The site on this adenylyltransferase/cytidyltransferase family protein from Selenomonas montiformis is largely made of loops, bordered by strands and helices. It mixes lysines, histidines and acidic groups with aromatic rings and exposed backbone, so a binder must cover it while repaying polar groups for the water they lose. The binder here is a 122-residue nanobody, numbered sequentially along its chain, as is the target. No design has been made or assayed, and all structures and outcomes are computed.

Target: MKISDVVAKHKKYHVGYIAGVFDLFHIGHLNMFKRAKEQCEYLIVGVVPDEDVIASKHTEPFVPFDERIEMVRSCRYVDEAVRIPVGYGDTDVAWRSLHFDVQFSGSDYEHDPVWLRKKEWLEERGSTMVFFPYTQSTSSTKLKKLIAERLI

Starting nanobody: QVQLQESGGGLVQAGGSLRLSCAASGNIDNIYRSGWYRQAPGKEREFVASISSSDITQYADSVKGRFTISRDNAKNTVYLQMNSLKPEDTAVYYCAVRVSVMTRRIRVIEYWGQGTQVTVSS

Folding the sequences together gives this model.
């Protein structure tokens, strides 16, 4: 029995990438990693540092960067967790640094012209982007809203 | 280290066909994806086609249905069959391969051939 018949032959991609904030880590985040790892042999997850979250969302994350990346790094589906060197949406910067074969993103962006242009940019360079269907009701937004309602 | 040698370029009339070959030598066991890129004068290099070690293919939209990428594992050679050639296909065609290396983290390295000229006359 050849190793090629057993190990790598069912995974479509070699190096995969997901970027995100991963504030208030929950099952939706974990399921996204699981789905990505089913399609790639090595999964890199980029975590947005605190200063970039503040710059883009104008609020601090609930959980500091060092704790957010440690939660991500501890997931069994994650082979490598990295600090994103530049902002969350900078696919070109991340790709030039990491040279991944596929970026995974949530389905909310599947019809977004900006994200479709990022996909085209990757495909011009022999890589691609895959969008996952939405499958989980828990989100950081829902959790933050619930917390705010209870702090009165 | 990986060395790549392209061949099969040349002059052809529009509507014609060519087959490019890329022979790989050296430390080829870690090649996981092989592909073709092209660069026309005054333009940036652009992706044409690629094939993985599991025979998963990817094509640029401009060549879908006209070009076919394939592998011959016994010869360590990747082919690009180019049919229905158009003058806009005129370019230097480069073979490239992706190799992954694990140190503290995974590193993806691309190796490139020197290129072969394809000229399509009208």
């Amino acid at each position: 029995m050849k190793i090629s018949d057993v190990v790598a032959k069912h995974k479509k991609y070699h190096v995969g990438y997901i970027a995100g904030v991963f504030d208030l880590f929950h099952i939706g985040h974990l399921n996204m990693f699981k789905r990505a790892k089913e399609q790639c042999e090595y999964l890199i997850v980029g975590v947005v540092p605190d200063e970039d979250v503040i710059a883009s969302k104008h609020t601090e994350p609930f959980v500091p960067f060092d704790e957010r990346i440690e939660m991500v790094r501890s997931c069994r589906y994650v082979d490598e967790a990295v600090r994103i060197p530049v902002g969350y949406g900078d696919t070109d910067v991340a790709w030039r640094s990491l040279h991944f074969d596929v970026q995974f993103s949530g389905s909310d962006y599947e019809h977004d012209p900006v994200w479709l242009r990022k996909k085209e940019w990757l495909e011009e360079r022999g890589s691609t982007m895959v969008f996952f269907p939405y499958t989980q009701s828990t989100s950081s937004t829902k959790l933050k809203k619930l917390i705010a309602e209870r702090l009165i | 280290q990986v060395q790549l040698q392209e061949s099969g370029g040349g002059l052809v009339q529009a509507g014609g066909s060519l087959r490019l070959s890329c022979a790989a030598s050296g430390n080829i066991d870690n090649i996981y994806r092989s592909g073709w890129y092209r660069q026309a004068p005054g333009k940036e290099r652009e992706f044409v086609a690629s094939i993985s070690s599991s025979d998963i293919t990817q094509y640029a939209d401009s060549v879908k249905g006209r070009f076919t990428i394939s592998r011959d594992n016994a010869k360590n050679t990747v082919y690009l069959q180019m049919n229905s050639l158009k003058p806009e296909d005129t370019a230097v065609y480069y073979c490239a391969v992706r190799v992954s290396v694990m140190t503290r983290r995974i590193r993806v390295i691309e190796y490139w051939g020197q290129g072969t000229q394809v000229t399509v006359s009208s």

Each mutant is built on and compared with the working design, the best one up to that point.

## Mutant 1: I56N, Q58K, V101I, M102I

These replacements leave the binder's predicted hold on the target far looser than the starting design's. In CDR2, Ile56 originally rests against target Lys12 and Gln58 hydrogen-bonds to the backbone of target Ser127. In CDR3, Met102 meets target Tyr42, while Val101 has no steady partner. The mutant cannot be placed reliably, so the cause stays open.

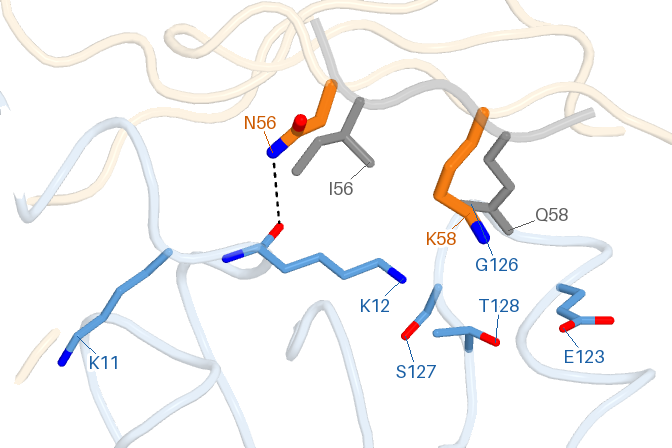
Q58K and I56N near target Lys12, Gly126 and Ser127, with old side chains in gray, new ones in orange and target residues in blue. Each close-up shows one of several predicted models, with close polar atoms joined by dashes; some don't hold up in repeat predictions, and the text doesn't count them.

## Mutant 2: Q58N, R98Y

With this pair, the complex is predicted to form much less readily. Arg98 in CDR3 makes a salt bridge with target Asp101 and hydrogen bonds to target Arg125, Gly126 and Ser127. Tyrosine lacks that charge, and asparagine shortens the reach of position 58. Either could matter, and no dependable pose emerges.

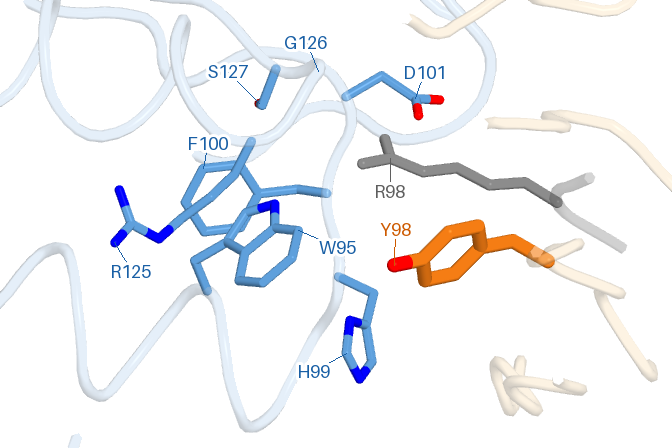
R98Y beside target His99, Asp101 and Gly126.

## Mutant 3: R33K, R107I

If these replacements are introduced, predicted binding improves. In CDR1, Arg33 has no steady contact, but Lys33 forms a salt bridge with target Asp101 and a hydrogen bond to the backbone of target Gly126. Position 107 in CDR3 has no lasting partner either way. Binder Tyr32 lets go of Asp101 and Tyr37 loses a backbone bond, while Ser54 gains one to target Lys11. The compact lysine amine plausibly fits this polar spot better, though it is not tested alone. Both replacements enter the working design.

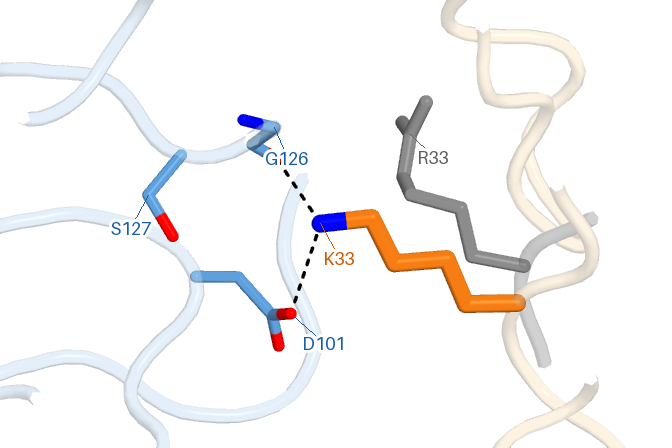
R33K with target Asp101, Gly126 and Ser127.

## Mutant 4: Y32N, S54N, I106V, V108I

This set loosens the modelled hold greatly, and the mutant finds no settled position. In the working design, Tyr32 lies against target His14, Ser54 bonds to the Lys11 backbone, Ile106 meets target Tyr42, and Val108 grazes target Val15. Smaller side chains at 32 and 106 may cost contact, but the effects cannot be separated.

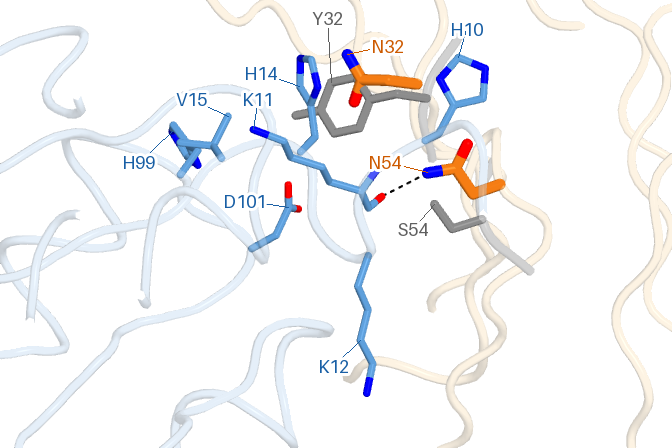
S54N and Y32N near target Lys11, Lys12 and His14.

## Mutant 5: I56L

With I56L alone, the complex is expected to form more readily. Isoleucine touches target Lys12, and leucine keeps that contact while also reaching target Tyr13. The two are isomers, so the gain probably comes from shape: leucine branches farther from the backbone. Binder Ser54 also gains a bond to the Lys12 backbone, although Ser100 sits less snugly against target His14. Leu56 is carried forward.

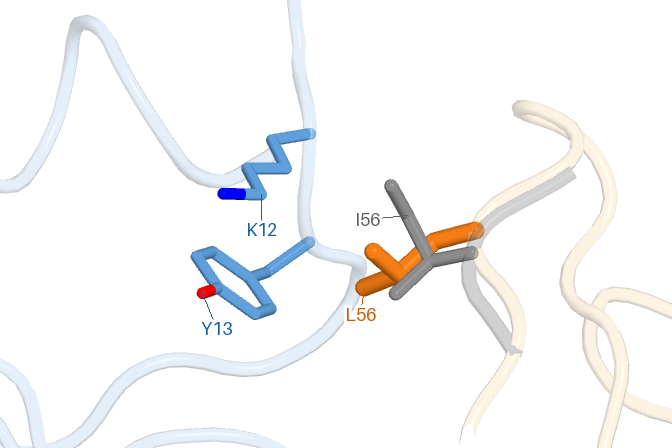
I56L against target Lys12 and Tyr13.

## Mutant 6: Y32R

If Y32R is introduced, predicted binding weakens sharply. Arginine touches target His14 just as tyrosine does, and binder Arg98 even gains contact with target His99, so the contacts do not explain the drop. Perhaps a flat, neutral ring suits His14 better than a flexible cation next to binder Lys33.

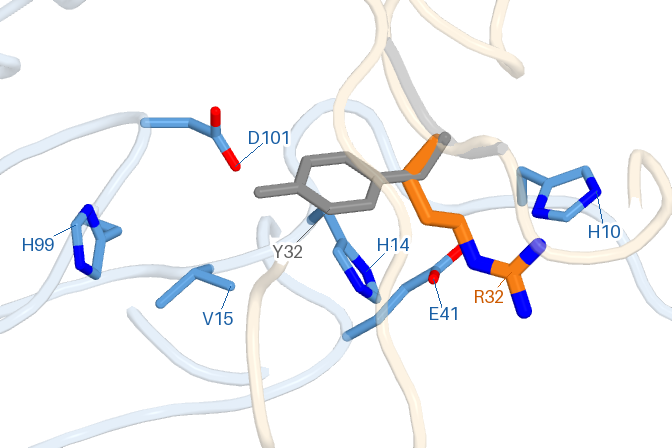
Y32R near target His14, His99 and Asp101.

## Mutant 7: S100A, R105G

These CDR3 replacements leave the computed hold much looser. Ser100 hydrogen-bonds to target His14, which alanine, lacking the hydroxyl, only brushes. Arg105 lies against target Glu80 and forms a salt bridge with it, whereas glycine hardly reaches Glu80 or Tyr42. Framework Phe47 also loses target Glu124. Any of these losses may contribute.

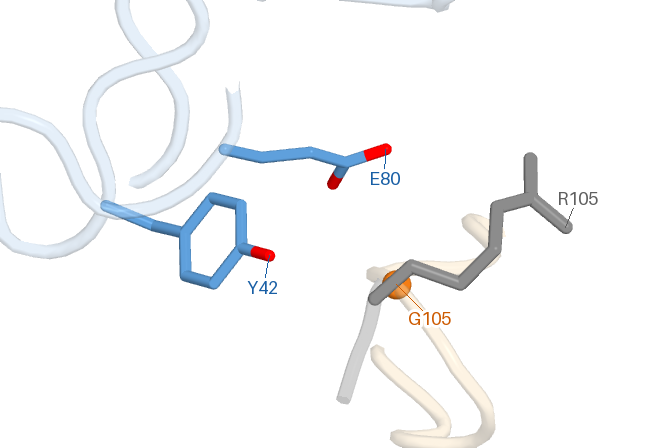
R105G beside target Tyr42 and Glu80.

## Mutant 8: Y32H, L56G, S100Y, R105Y

After these replacements, the complex is predicted to form far less readily, and its arrangement is uncertain. Both binder residues that meet target His14 change. Glycine also removes the side chain covering target Lys12 and Tyr13, and Tyr105 has no charge to offer target Glu80.

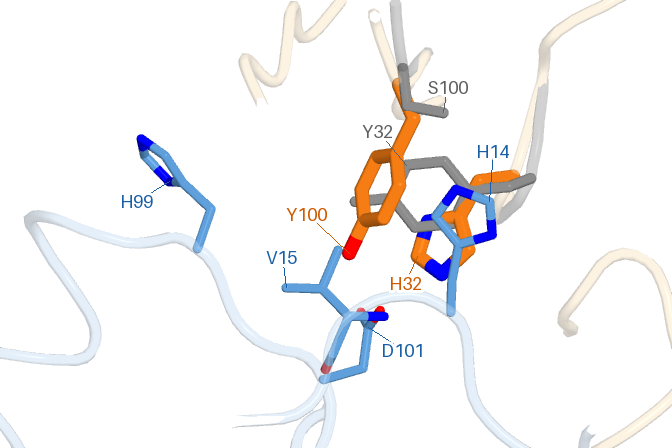
Y32H and S100Y near target His14 and Asp101, with the mutant laid onto the earlier design's pose.

## Mutant 9: I106L

If I106L is introduced, predicted binding stays about the same. Leucine keeps both the side-chain contact and the backbone hydrogen bond with target Tyr42, and binder Ser100 settles closer against target His14. This position appears to accept either isomer. The working design keeps Ile106.

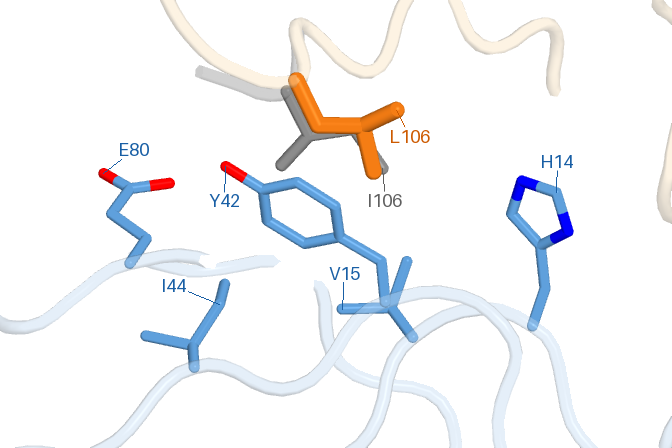
I106L near target Val15, Tyr42 and Ile44.

## Mutant 10: Y32L, S50D, S54N, V108I

This combination leaves the predicted hold far looser, with no trustworthy pose. It removes the ring beside target His14 and enlarges Ser54 and Val108, which meet the target's Lys12 backbone and His99. It also puts an acid where Ser50 skims target Gly126, possibly an awkward place for a charge.

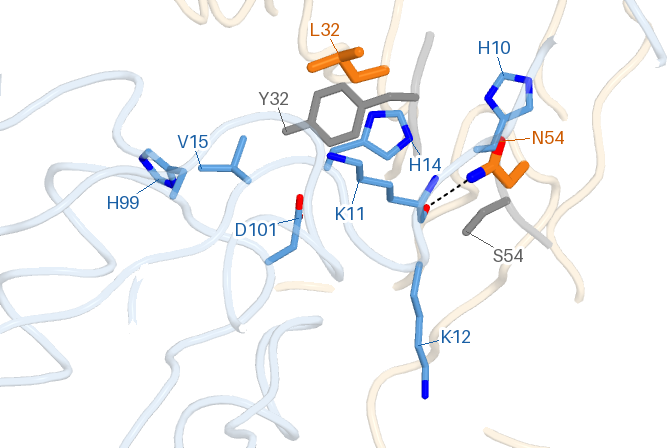
S54N and Y32L near target Lys12 and His14.

## Mutant 11: M102V, I106Y

With these replacements, the modelled complex forms much less readily. The shorter Val102 loses methionine's contact with target Tyr42. Tyr106 touches target His14, Val15 and Tyr42 and hydrogen-bonds to His14, but the backbone bond to Tyr42 disappears. Binder Arg105 loses its salt bridge and Val108 leaves target His99, suggesting that CDR3 shifts. A side chain can gain partners while its loop fits worse.

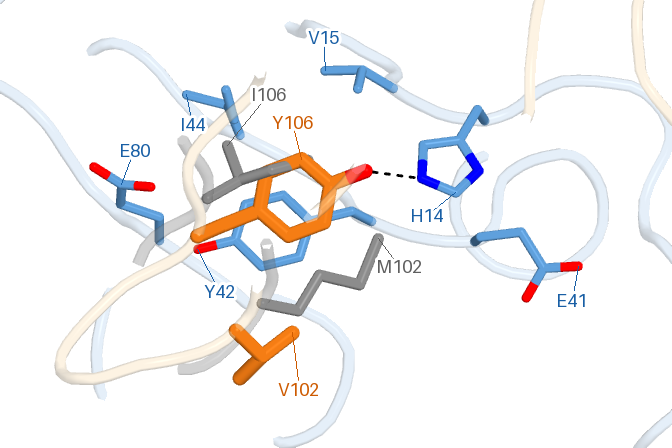
I106Y and M102V near target His14, Val15 and Tyr42.

## Mutant 12: Q58E

If Q58E is introduced, predicted binding weakens. Glutamine lies over target Gly126 and bonds to the Ser127 backbone, while glutamate holds no steady contact. The two are nearly the same size, so charge is the likely cause. A carboxylate is costly to strip of water and may be repelled by nearby target Glu123.

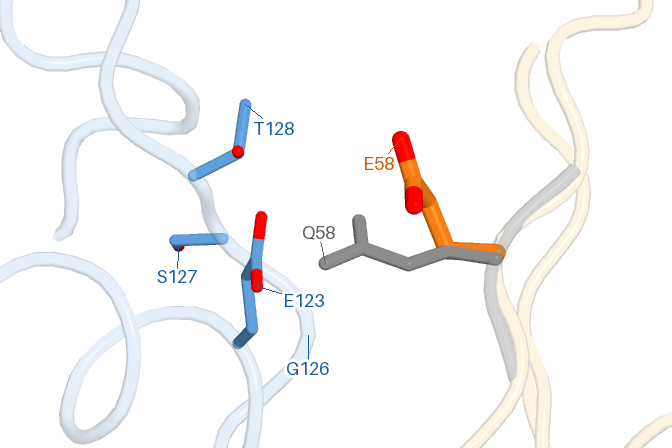
Q58E beside target Glu123, Gly126 and Ser127.

## Mutant 13: K33L, R98L

This pair loosens the expected hold drastically, and the binder's placement becomes unreliable. Lys33 and Arg98 both form salt bridges with target Asp101. Leucines can neither balance that charge nor donate side-chain hydrogen bonds, which probably accounts for the loss.

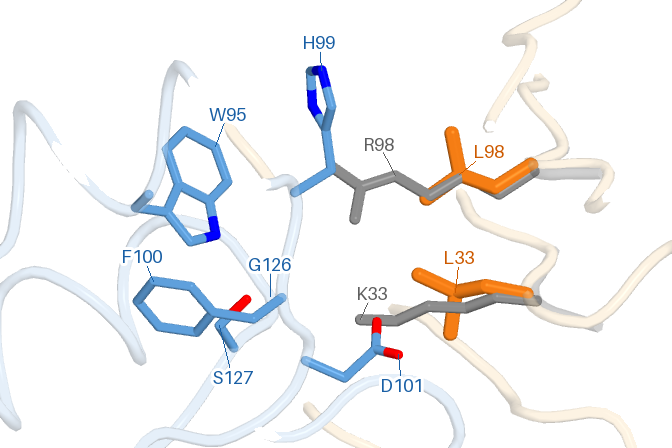
R98L and K33L around target Asp101 and Gly126, with the mutant laid onto the earlier design's pose.

## Mutant 14: K33E, S52Y, L56F, R98K

With this set, the complex is predicted to form far less readily, in no well-defined pose. Glu33 reverses a charge facing target Asp101, and Lys98 keeps its charge but shortens its reach. Rings also replace Ser52 and Leu56 beside target Lys12. Repulsion and crowding are both plausible.

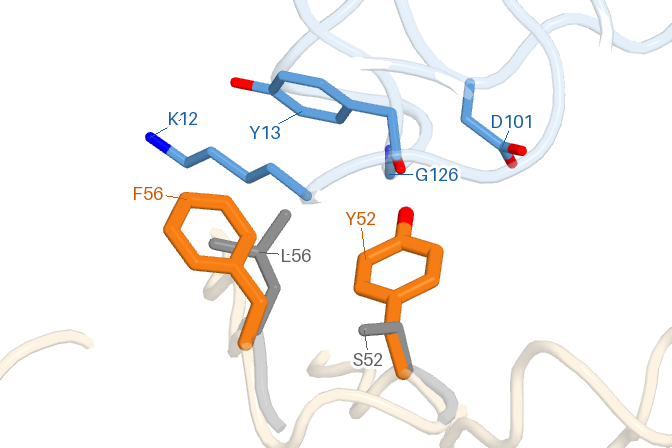
L56F and S52Y near target Lys12 and Tyr13, with the mutant laid onto the earlier design's pose.

## Mutant 15: Y32R, S52A, S54F, S100I

If these replacements are introduced, predicted binding weakens greatly, and the pose is in doubt. Phe54 and Ile100 lack the hydroxyls of the serines that bond to the target's Lys12 backbone and His14, and Ala52 trims a marginal neighbor of Lys12. Y32R is already damaging alone, so little can be concluded about the serines.

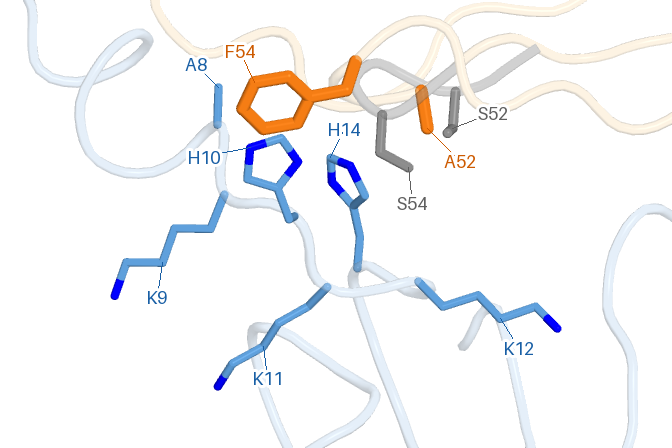
S54F and S52A near target His10, Lys11 and Lys12.

## Mutant 16: S53R, Q58M, M102I, R104G

These replacements leave the predicted hold tighter. Arg53 in CDR2 reaches target His10, where serine has no steady partner. Met58 gives up glutamine's hydrogen bond but spreads over target Glu123, Gly126 and Ser127, suggesting that a long neutral chain can serve without it. Ile102 keeps contact with target Tyr42, which position 104 only skims before and after. No single replacement can take the credit, and all are kept.

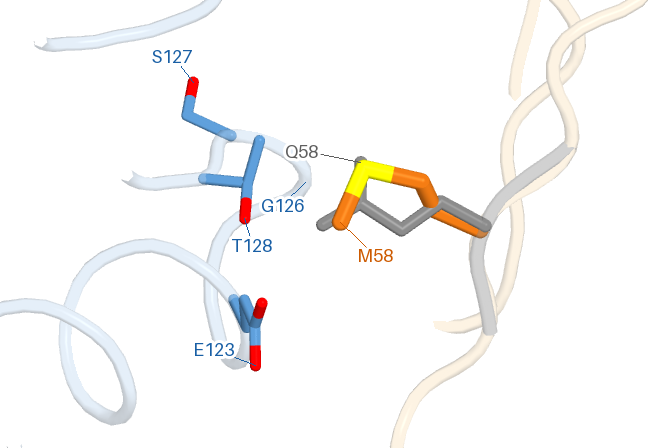
Q58M against target Glu123, Gly126 and Ser127.

## What the target asks of a binder

Mutant 16 is the best design overall, with a confidently modelled interface and predicted binding far better than the start's. It carries R33K, S53R, I56L, Q58M, M102I, R104G and R107I.

Final nanobody: QVQLQESGGGLVQAGGSLRLSCAASGNIDNIYKSGWYRQAPGKEREFVASISRSDLTMYADSVKGRFTISRDNAKNTVYLQMNSLKPEDTAVYYCAVRVSVITGRIIVIEYWGQGTQVTVSS

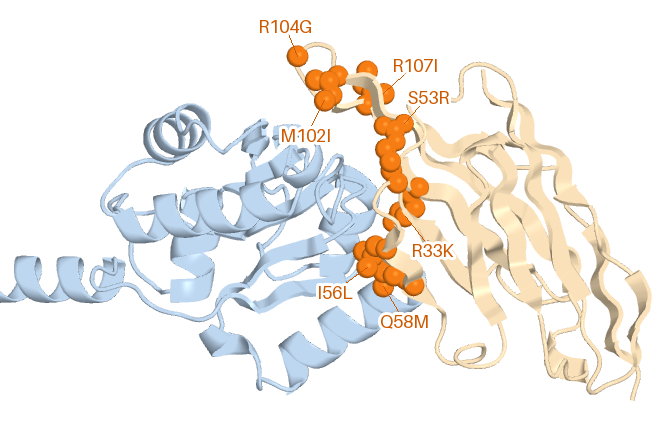
The final complex, with the target in pale blue, the binder in pale orange and side chains that differ from the start as orange spheres.

The predictions favor positive charge around target Asp101, supplied by binder Lys33 and Arg98, with Tyr32 and the small hydroxyl of Ser100 beside target His14. Along the target loop from His10 to Tyr13, they favor Leu56 over isoleucine, accompanied by Ser54 and Arg53. The target stretch from Glu123 to Ser127 takes large neutral side chains, Phe47 and Met58.

In CDR3, target Tyr42 suits aliphatic partners: methionine or isoleucine at 102, and isoleucine or leucine at 106 with its backbone bond intact. Binder Val108 meets target His99, and Arg105 rests on target Glu80, though without a salt bridge in the final model.

The clearest things to avoid, each tested alone, are arginine at 32 and glutamate at 58. On the less direct evidence of combined replacements, the predictions also disfavor removing the cations at 33 and 98, stripping the polar groups from 100 and 105, and pairing a short side chain at 102 with a bulky ring at 106.